# Reading a nanobody's interface with GlpE

The target is GlpE, a thiosulfate sulfurtransferase from Gammaproteobacteria. The binder, a 121-residue nanobody, sits on a largely helical part of its surface.

Target sequence: MKKFSTVTVTGMPELLAADDALLLDCRLLRDYREGHIENAMHAHDDLVESLIKKADKATPLVIYCYHGHSSEHLAELFGNFGFQNVYSVEGGYARWLESRPPA

Starting nanobody: QVQLVESGGGSVQAGGSLRLSCAASGYTNGIRSIAWFRQAPGKGDERVAVILRSTGITNYADSVKGRFTISQDNAKNTVYLQMNSLKPEDTALYYCASVSTGGGGNYSENWGQGTQVTVSS

Backbone model:
């Protein structure tokens, strides 16, 4: 049984509208630094551990990787620790780049 | 790549105890968590317990709180499930799973094949 849901890039804004929602980027740190979705935090080990230890389990977590595969495994980890509203972004950062308007 | 092998299953009467082991081998440095799941006949999988390797933080299903304890021995790359006050409804195939990273964001999962626990009344 999966411990997370999926969300499309177009569905992300509604989820992220919640005051306490967090957007997590689980790509490599170098790629995160070169560019990431606005307000995304890099899901490095210390952040993941801190969320598991301290965050309210009802906190919505929206997680993306490069193409939507690695983020499912991180979402499963949060779900195993009792997070109730965990989402993996279908298509990942690549799909988000395709969908955004030109700068 | 990570391999997980469970042991310690068997038959026991209600009220008894068993200790399961989940031994990890291969690329164990990347393991972030190990969880125990169980699958009873005709039922879906249930997450029973999970431990975060770096901190020892745990989480338990409500059905096992107070009776089961997950623990780890990182020197042996082994996670244990101590099961006390066993009930017939605890009868299931118990298996462990890991969530691992290859470094900086390449998360993966690995699963053991399971060990049978049977609790008779």
């Amino acid at each position: 049984m999966k411990k997370f849901s999926t969300v499309t890039v177009t569905g992300m804004p509604e989820l992220l509208a919640a005051d306490d929602a967090l957007l997590l980027d689980c790509r490599l740190l170098r790629d995160y630094r070169e560019g990431h979705i606005e307000n995304a935090m890099h899901a490095h080990d210390d952040l993941v551990e801190s969320l598991i230890k301290k965050a309210d389990k009802a906190t919505p977590l929206v997680i993306y990787c490069y193409h939507g595969h690695s983020s499912e495994h991180l979402a499963e980890l949060f779900g195993n620790f009792g997070f109730q509203n965990v989402y993996s972004v279908e298509g990942g950062y690549a799909r988000w780049l395709e969908s955004r308007p030109p700068a | 790549q990570v391999q997980l092998v469970e042991s310690g299953g068997g038959s026991v009467q209600a009220g008894g105890s068993l200790r399961l082991s989940c031994a990890a081998s291969g690329y164990t440095n990347g393991i972030r968590s190990i969880a125990w799941f169980r699958q009873a006949p005709g039922k879906g999988d249930e997450r029973v317990a999970v431990i975060l390797r770096s901190t020892g933080i745990t989480n338990y299903a409500d059905s096992v709180k107070g009776r089961f304890t997950i623990s780890q021995d990182n020197a042996k790359n082994t996670v244990y499930l101590q099961m006390n006050s066993l009930k017939p409804e605890d009868t299931a195939l118990y298996y462990c799973a890991s969530v691992s990273t290859g470094g900086g964001g390449n998360y993966s999962e690995n699963w053991g094949q399971g060990t049978q626990v049977t609790v008779s009344s």

Numbering is sequential along each chain, with no antibody scheme. The target's site combines hydrophobic residues (I52, L74, L77, F81), acidic ones (D45, E49, E76) and other polar ones (S70, H73, N80). Every structure and outcome here is computed, and none is measured.

Each variant makes one swap in the parent sequence, meaning the best design so far, and only a swap that improves on it is carried forward.

## CDR3 and the helix bearing the target's H73

The binder's V99 rests against the target's L77. Would V99I tighten or loosen the grip?

Prediction: Tighten it. I99 keeps L77 and also reaches the target's E76, so the extra carbon probably fills spare room. Elsewhere, the binder's L52 loses touch with target E49, and its E109 loses a hydrogen bond to target H73. V99I joins the parent sequence.

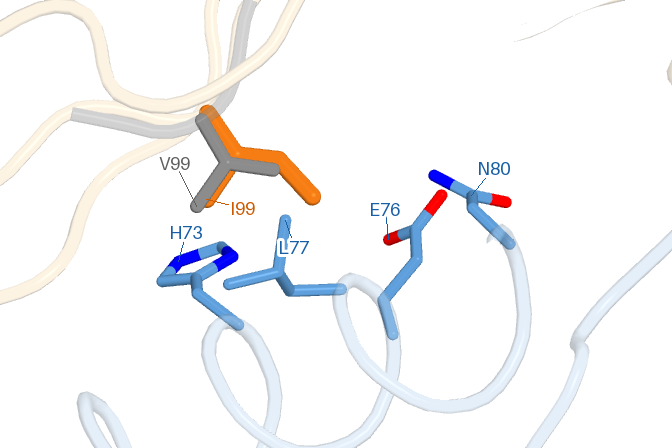
V99I beside target H73, E76, L77 and N80, with the old side chain gray, the new one orange and target residues blue. These views use one predicted model apiece and draw its polar contacts as dashes; the text goes by what most predictions agree on, which may be fewer bonds.

The binder's E109 lies against the target's H73, close to its E76. Does E109T reduce the hold?

Prediction: No, the hold becomes firmer. T109 hydrogen-bonds to H73, and removing a negative charge beside E76 likely relieves repulsion. The binder's L52 regains target E49, while its N59 moves a hydrogen bond from the backbone of target N80 to that of F81. E109T is kept.

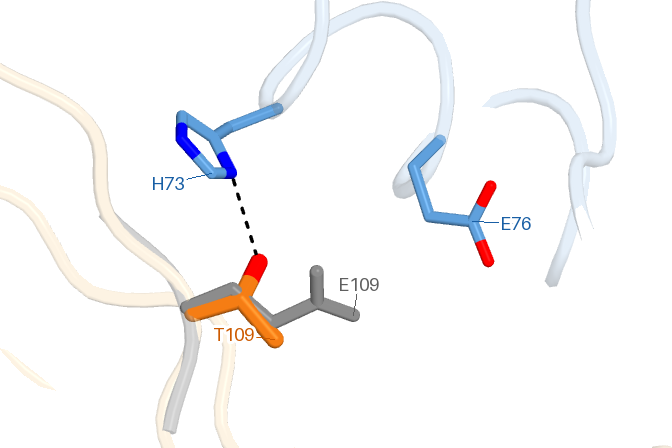
E109T with target H73 and E76.

## CDR2 around the target's F81

In the parent sequence, the binder's I57 leans on the target's K53. Does I57T improve affinity?

Prediction: No, affinity is steady. T57 touches target I52 instead, and binder S33 loses contact with target F81. This position seems to tolerate a small polar side chain.

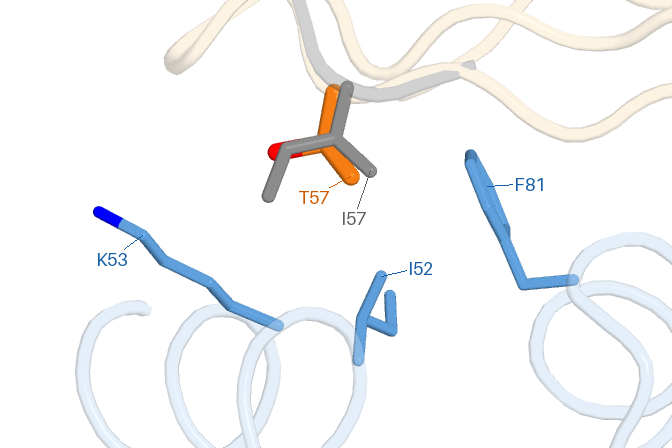
I57T with target I52, K53 and F81.

The binder's I51 only grazes the target's F81. Does the I51M variant show enhanced affinity over the parent sequence?

Prediction: No, diminished. M51 stays just as peripheral. Binder S33 loses F81, but that also happens with I57T at no evident cost, so the contacts leave the drop unexplained.

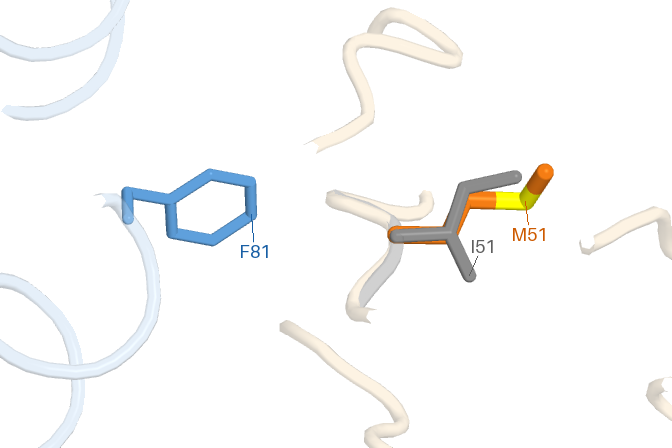
I51M with target F81.

The binder's L52 nestles among the target's E49, I52 and F81. Is L52F worth making?

Prediction: Probably not; binding falls sharply. The variant cannot be placed reliably on the target. A rigid aromatic ring may be too bulky for the space leucine fills.

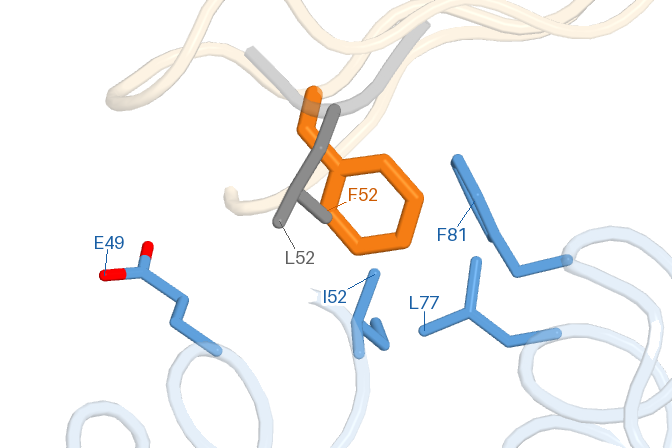
L52F with target E49, I52, L77 and F81.

Return to the binder's I57 and its contact with target K53. Would I57Y tighten or loosen the grip?

Prediction: Neither, likely. Y57 keeps K53 and adds the target's I52 and F81. Touching more of the target does not necessarily make a better design.

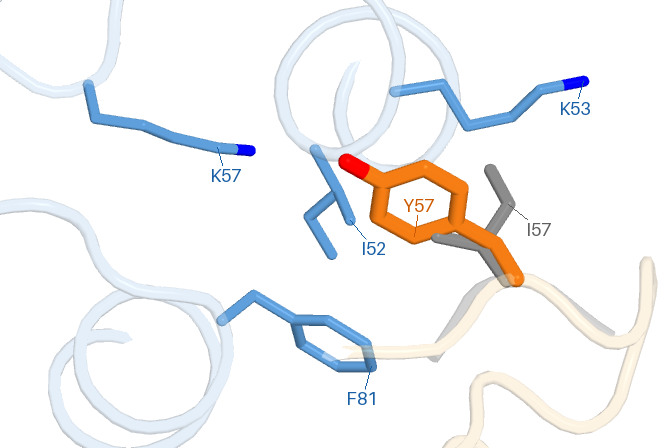
I57Y with target I52, K53, K57 and F81.

## CDR3 from the target's S70 to L77

The binder's Y107 lies on the target's H73 and L74, and its backbone hydrogen-bonds to target S70. Does Y107W reduce the hold?

Prediction: No, the hold is unaffected. W107 preserves all of this and also presses against target C26 and S70. Tyrosine's ring apparently covers the useful surface already.

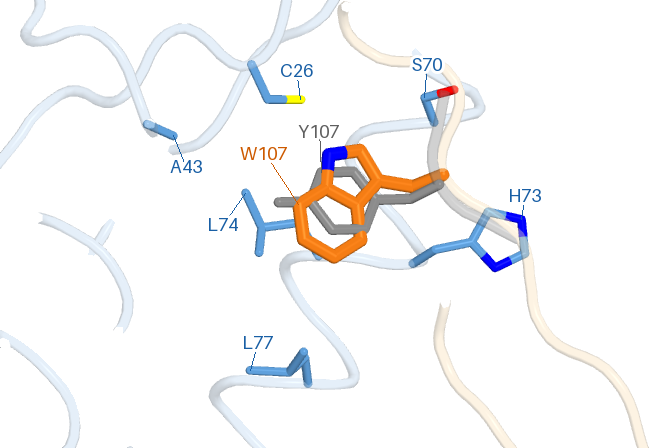
Y107W with target C26, S70, H73 and L74.

The binder's I99 sits against the target's E76 and L77. Can you tell whether I99R improves affinity?

Prediction: No, affinity drops steeply, and no trustworthy model of the complex emerges. Arginine could in principle pair with E76, but its length and charge probably suit the space beside L77 poorly.

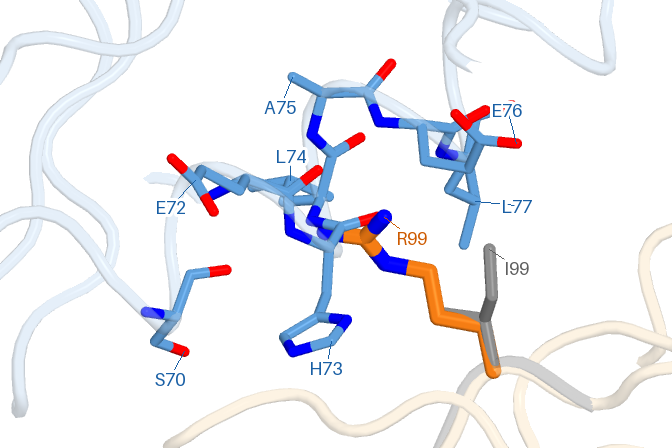
I99R laid onto the earlier design's pose, near target H73, E76 and L77.

The binder's T109 hydrogen-bonds to the target's H73. Does the T109S variant show enhanced affinity?

Prediction: No, comparable. Serine makes the same bond, which suggests that threonine's methyl group contributes little.

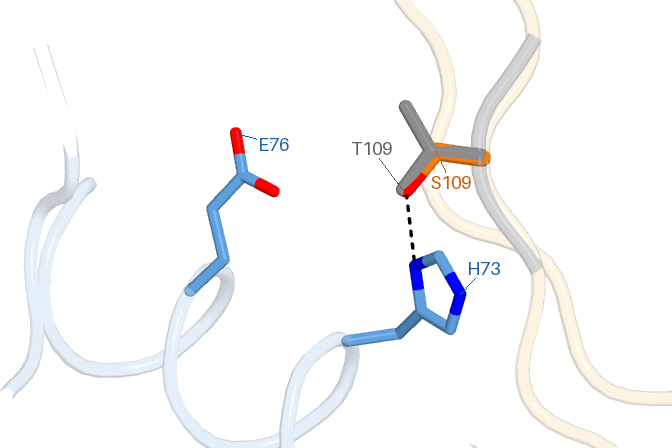
T109S with target H73 and E76.

## CDR2 beside the target's I52 and K53

The binder still has I57, resting on target K53. Is I57V worth making?

Prediction: Not for binding; no change is expected. V57 touches the target's K53 and F81. Threonine, tyrosine and valine all fare like isoleucine, so little seems to depend on this side chain.

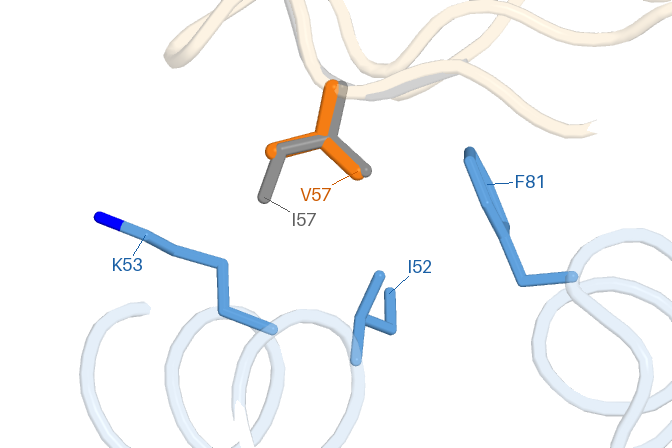
I57V with target I52, K53 and F81.

Would L52Y, replacing the binder's leucine amid target E49, I52 and F81, tighten or loosen the grip?

Prediction: Loosen it greatly. As with phenylalanine, the nanobody finds no dependable placement. The ring's bulk is again the likely obstacle, and a hydroxyl does not rescue it.

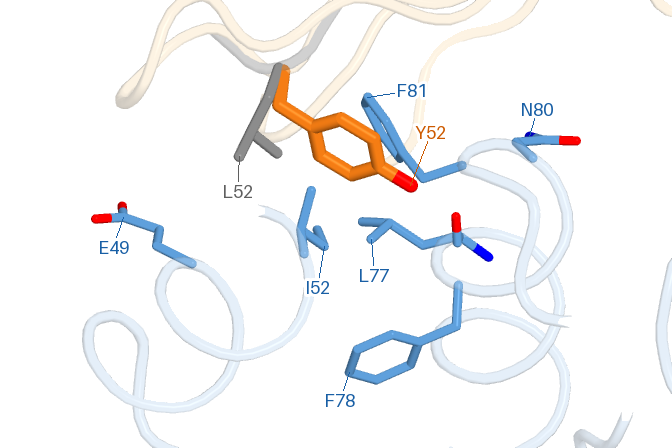
L52Y laid onto the earlier design's pose, near target E49, I52, L77 and F81.

## CDR3 over the target's L74 and L77

Consider again the binder's I99, in contact with target E76 and L77. Does I99Y reduce the hold?

Prediction: Yes, the hold is reduced. Y99 keeps only L77, while binder S33 and T55 lose target F81 and E49, respectively. Together with valine and arginine, this suggests a space suited to a medium-sized aliphatic side chain.

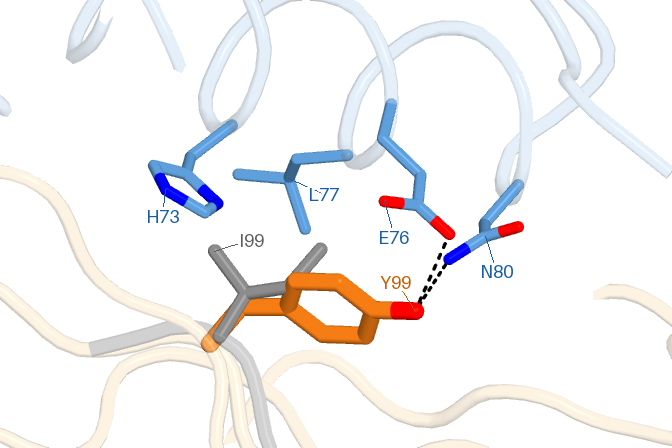
I99Y with target H73, E76, L77 and N80.

The binder's Y107 covers target H73 and L74 and bonds through its backbone to target S70. Does Y107T improve affinity?

Prediction: No, affinity drops. T107 retains the backbone bond and touches S70 and H73, but no longer reaches L74. Tyrosine and tryptophan both do, so covering that leucine probably matters.

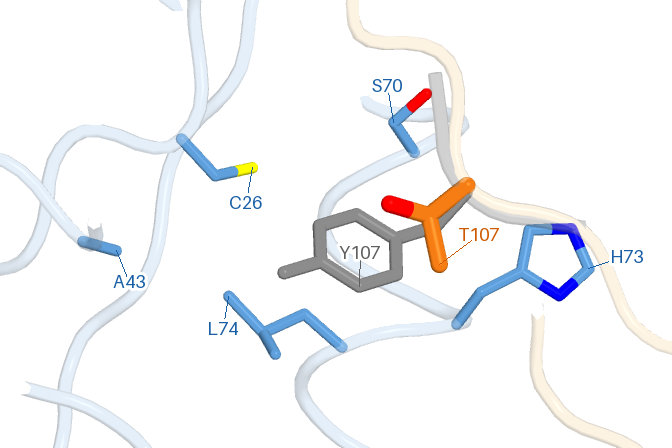
Y107T with target C26, S70, H73 and L74.

## CDR1 and CDR2 at the target's F81

The binder's small S33 touches the target's F81. Does the S33F variant show enhanced affinity?

Prediction: No, greatly diminished. F33 reaches target V48, I52, L77 and F81, but the nanobody shifts. Binder R32 trades its salt bridge with target D45 for one with D46, and framework residue R47 lets go of target N80. New contacts from binder T55 to target K53 and from binder N59 to the N80 backbone do not compensate. The ring seems to fit only by displacing the binder.

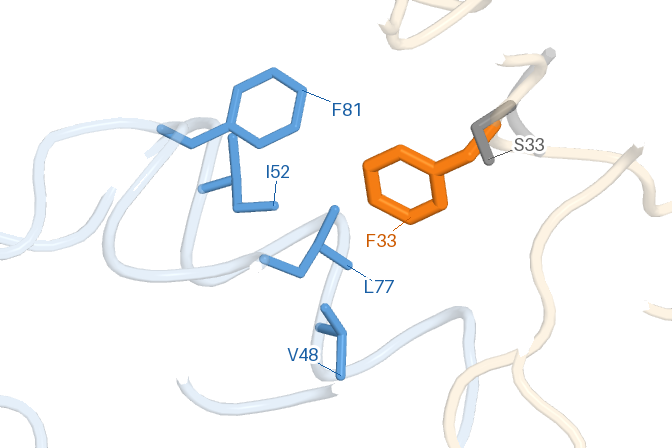
S33F, with the old binder laid onto the new pose, near target V48, I52, L77 and F81.

The binder's I51 makes only a glancing contact with target F81. Is I51E worth making?

Prediction: Probably not; binding falls. E51 hardly meets F81 either, and binder S33 loses it. This position usually faces a nanobody's core, where a charge could unsettle CDR2.

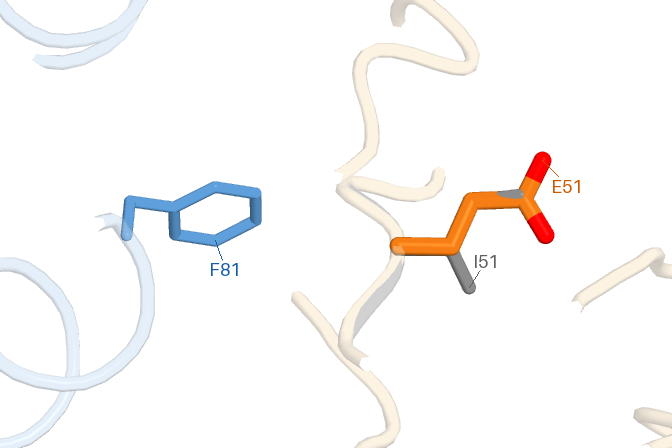
I51E with target F81.

L52G removes the binder side chain lying among target E49, I52 and F81. Would that tighten or loosen the grip?

Prediction: Loosen it greatly. G52 merely brushes F81. Binder N59 moves its hydrogen bond back to the backbone of target N80, and binder R47 picks up target K3. Glycine probably leaves a hollow, and may also make the loop floppier.

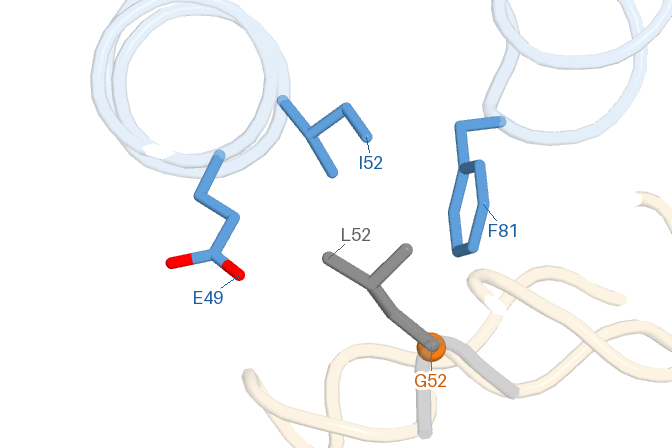
L52G with target E49, I52 and F81.

Does I51F, at the binder position that just skims target F81, reduce the hold?

Prediction: Yes, and by a lot. F51 remains marginal to the interface, binder S33 loses F81, and binder Y107 gains contact with target S70. Those changes hardly explain so large a drop. With methionine and glutamate also worse, isoleucine may be supporting the loop from within.

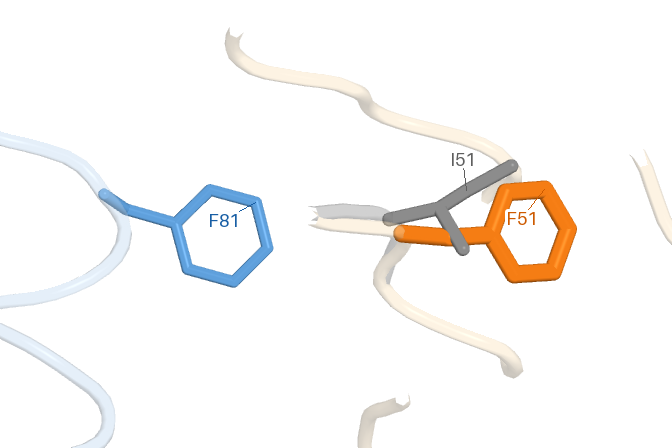
I51F with target F81.

## CDR3 and CDR2 along the rest of the site

The binder's T101, in CDR3, has no consistent contact with the target. Does T101K improve affinity?

Prediction: Yes, affinity improves. K101 forms a salt bridge with the target's D45, which also pairs with binder R32, and binder N106 settles against target S70. Lysine likely supplies the reach and positive charge that threonine lacks. T101K joins the parent sequence.

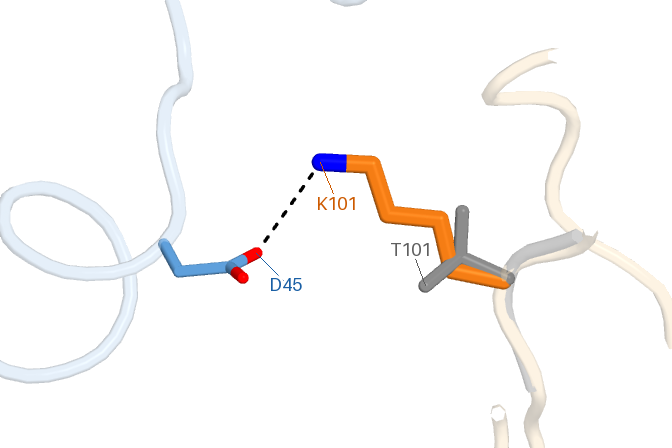
T101K with target D45.

In this new parent sequence, binder L52 still meets target E49, I52 and F81. Is L52V worth making?

Prediction: Probably not; binding falls sharply. V52 keeps I52 and F81 but misses E49. The target's F81 also loses its contact with binder S33 and its backbone bond to binder N59. Larger and smaller replacements both do badly, which suggests that leucine's particular shape matters.

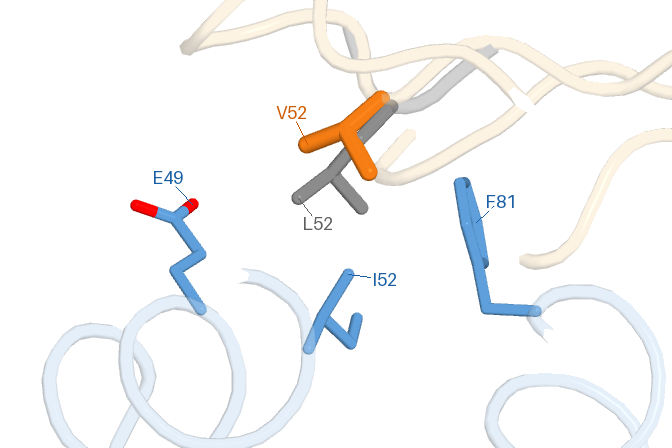
L52V with target E49, I52 and F81.

## The whole interface

The best design carries V99I, E109T and T101K. It is predicted to bind far better than the starting nanobody, and its interface is modelled with confidence.

Final sequence: QVQLVESGGGSVQAGGSLRLSCAASGYTNGIRSIAWFRQAPGKGDERVAVILRSTGITNYADSVKGRFTISQDNAKNTVYLQMNSLKPEDTALYYCASISKGGGGNYSTNWGQGTQVTVSS

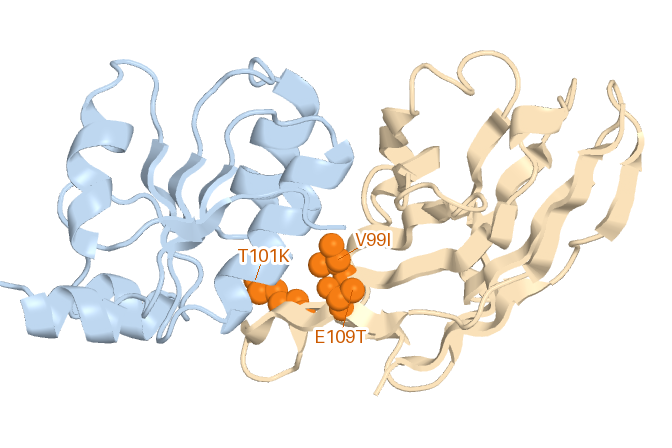
The final complex, with the target pale blue, the binder pale orange and the side chains changed by V99I, E109T and T101K as orange spheres.

What does this target want from a binder? In CDR3, the predictions favor isoleucine at 99 against target E76 and L77, lysine at 101 to pair with target D45, and an aromatic ring at 107 over target H73 and L74. At 109, they favor a small, neutral side chain whose hydroxyl can bond to H73.

Around the target's F81, they favor keeping the binder's L52, its small S33, and I51, which probably acts indirectly. Binder position 57 accepts varied side chains. The binder's R32, R47, S54 and N59 supply polar contacts, though no swap tests them.

The predictions argue against an acid at binder position 109, arginine or tyrosine at 99, a small residue at 107, a bulky ring at 33, and replacing I51 or L52, even with another hydrophobic residue.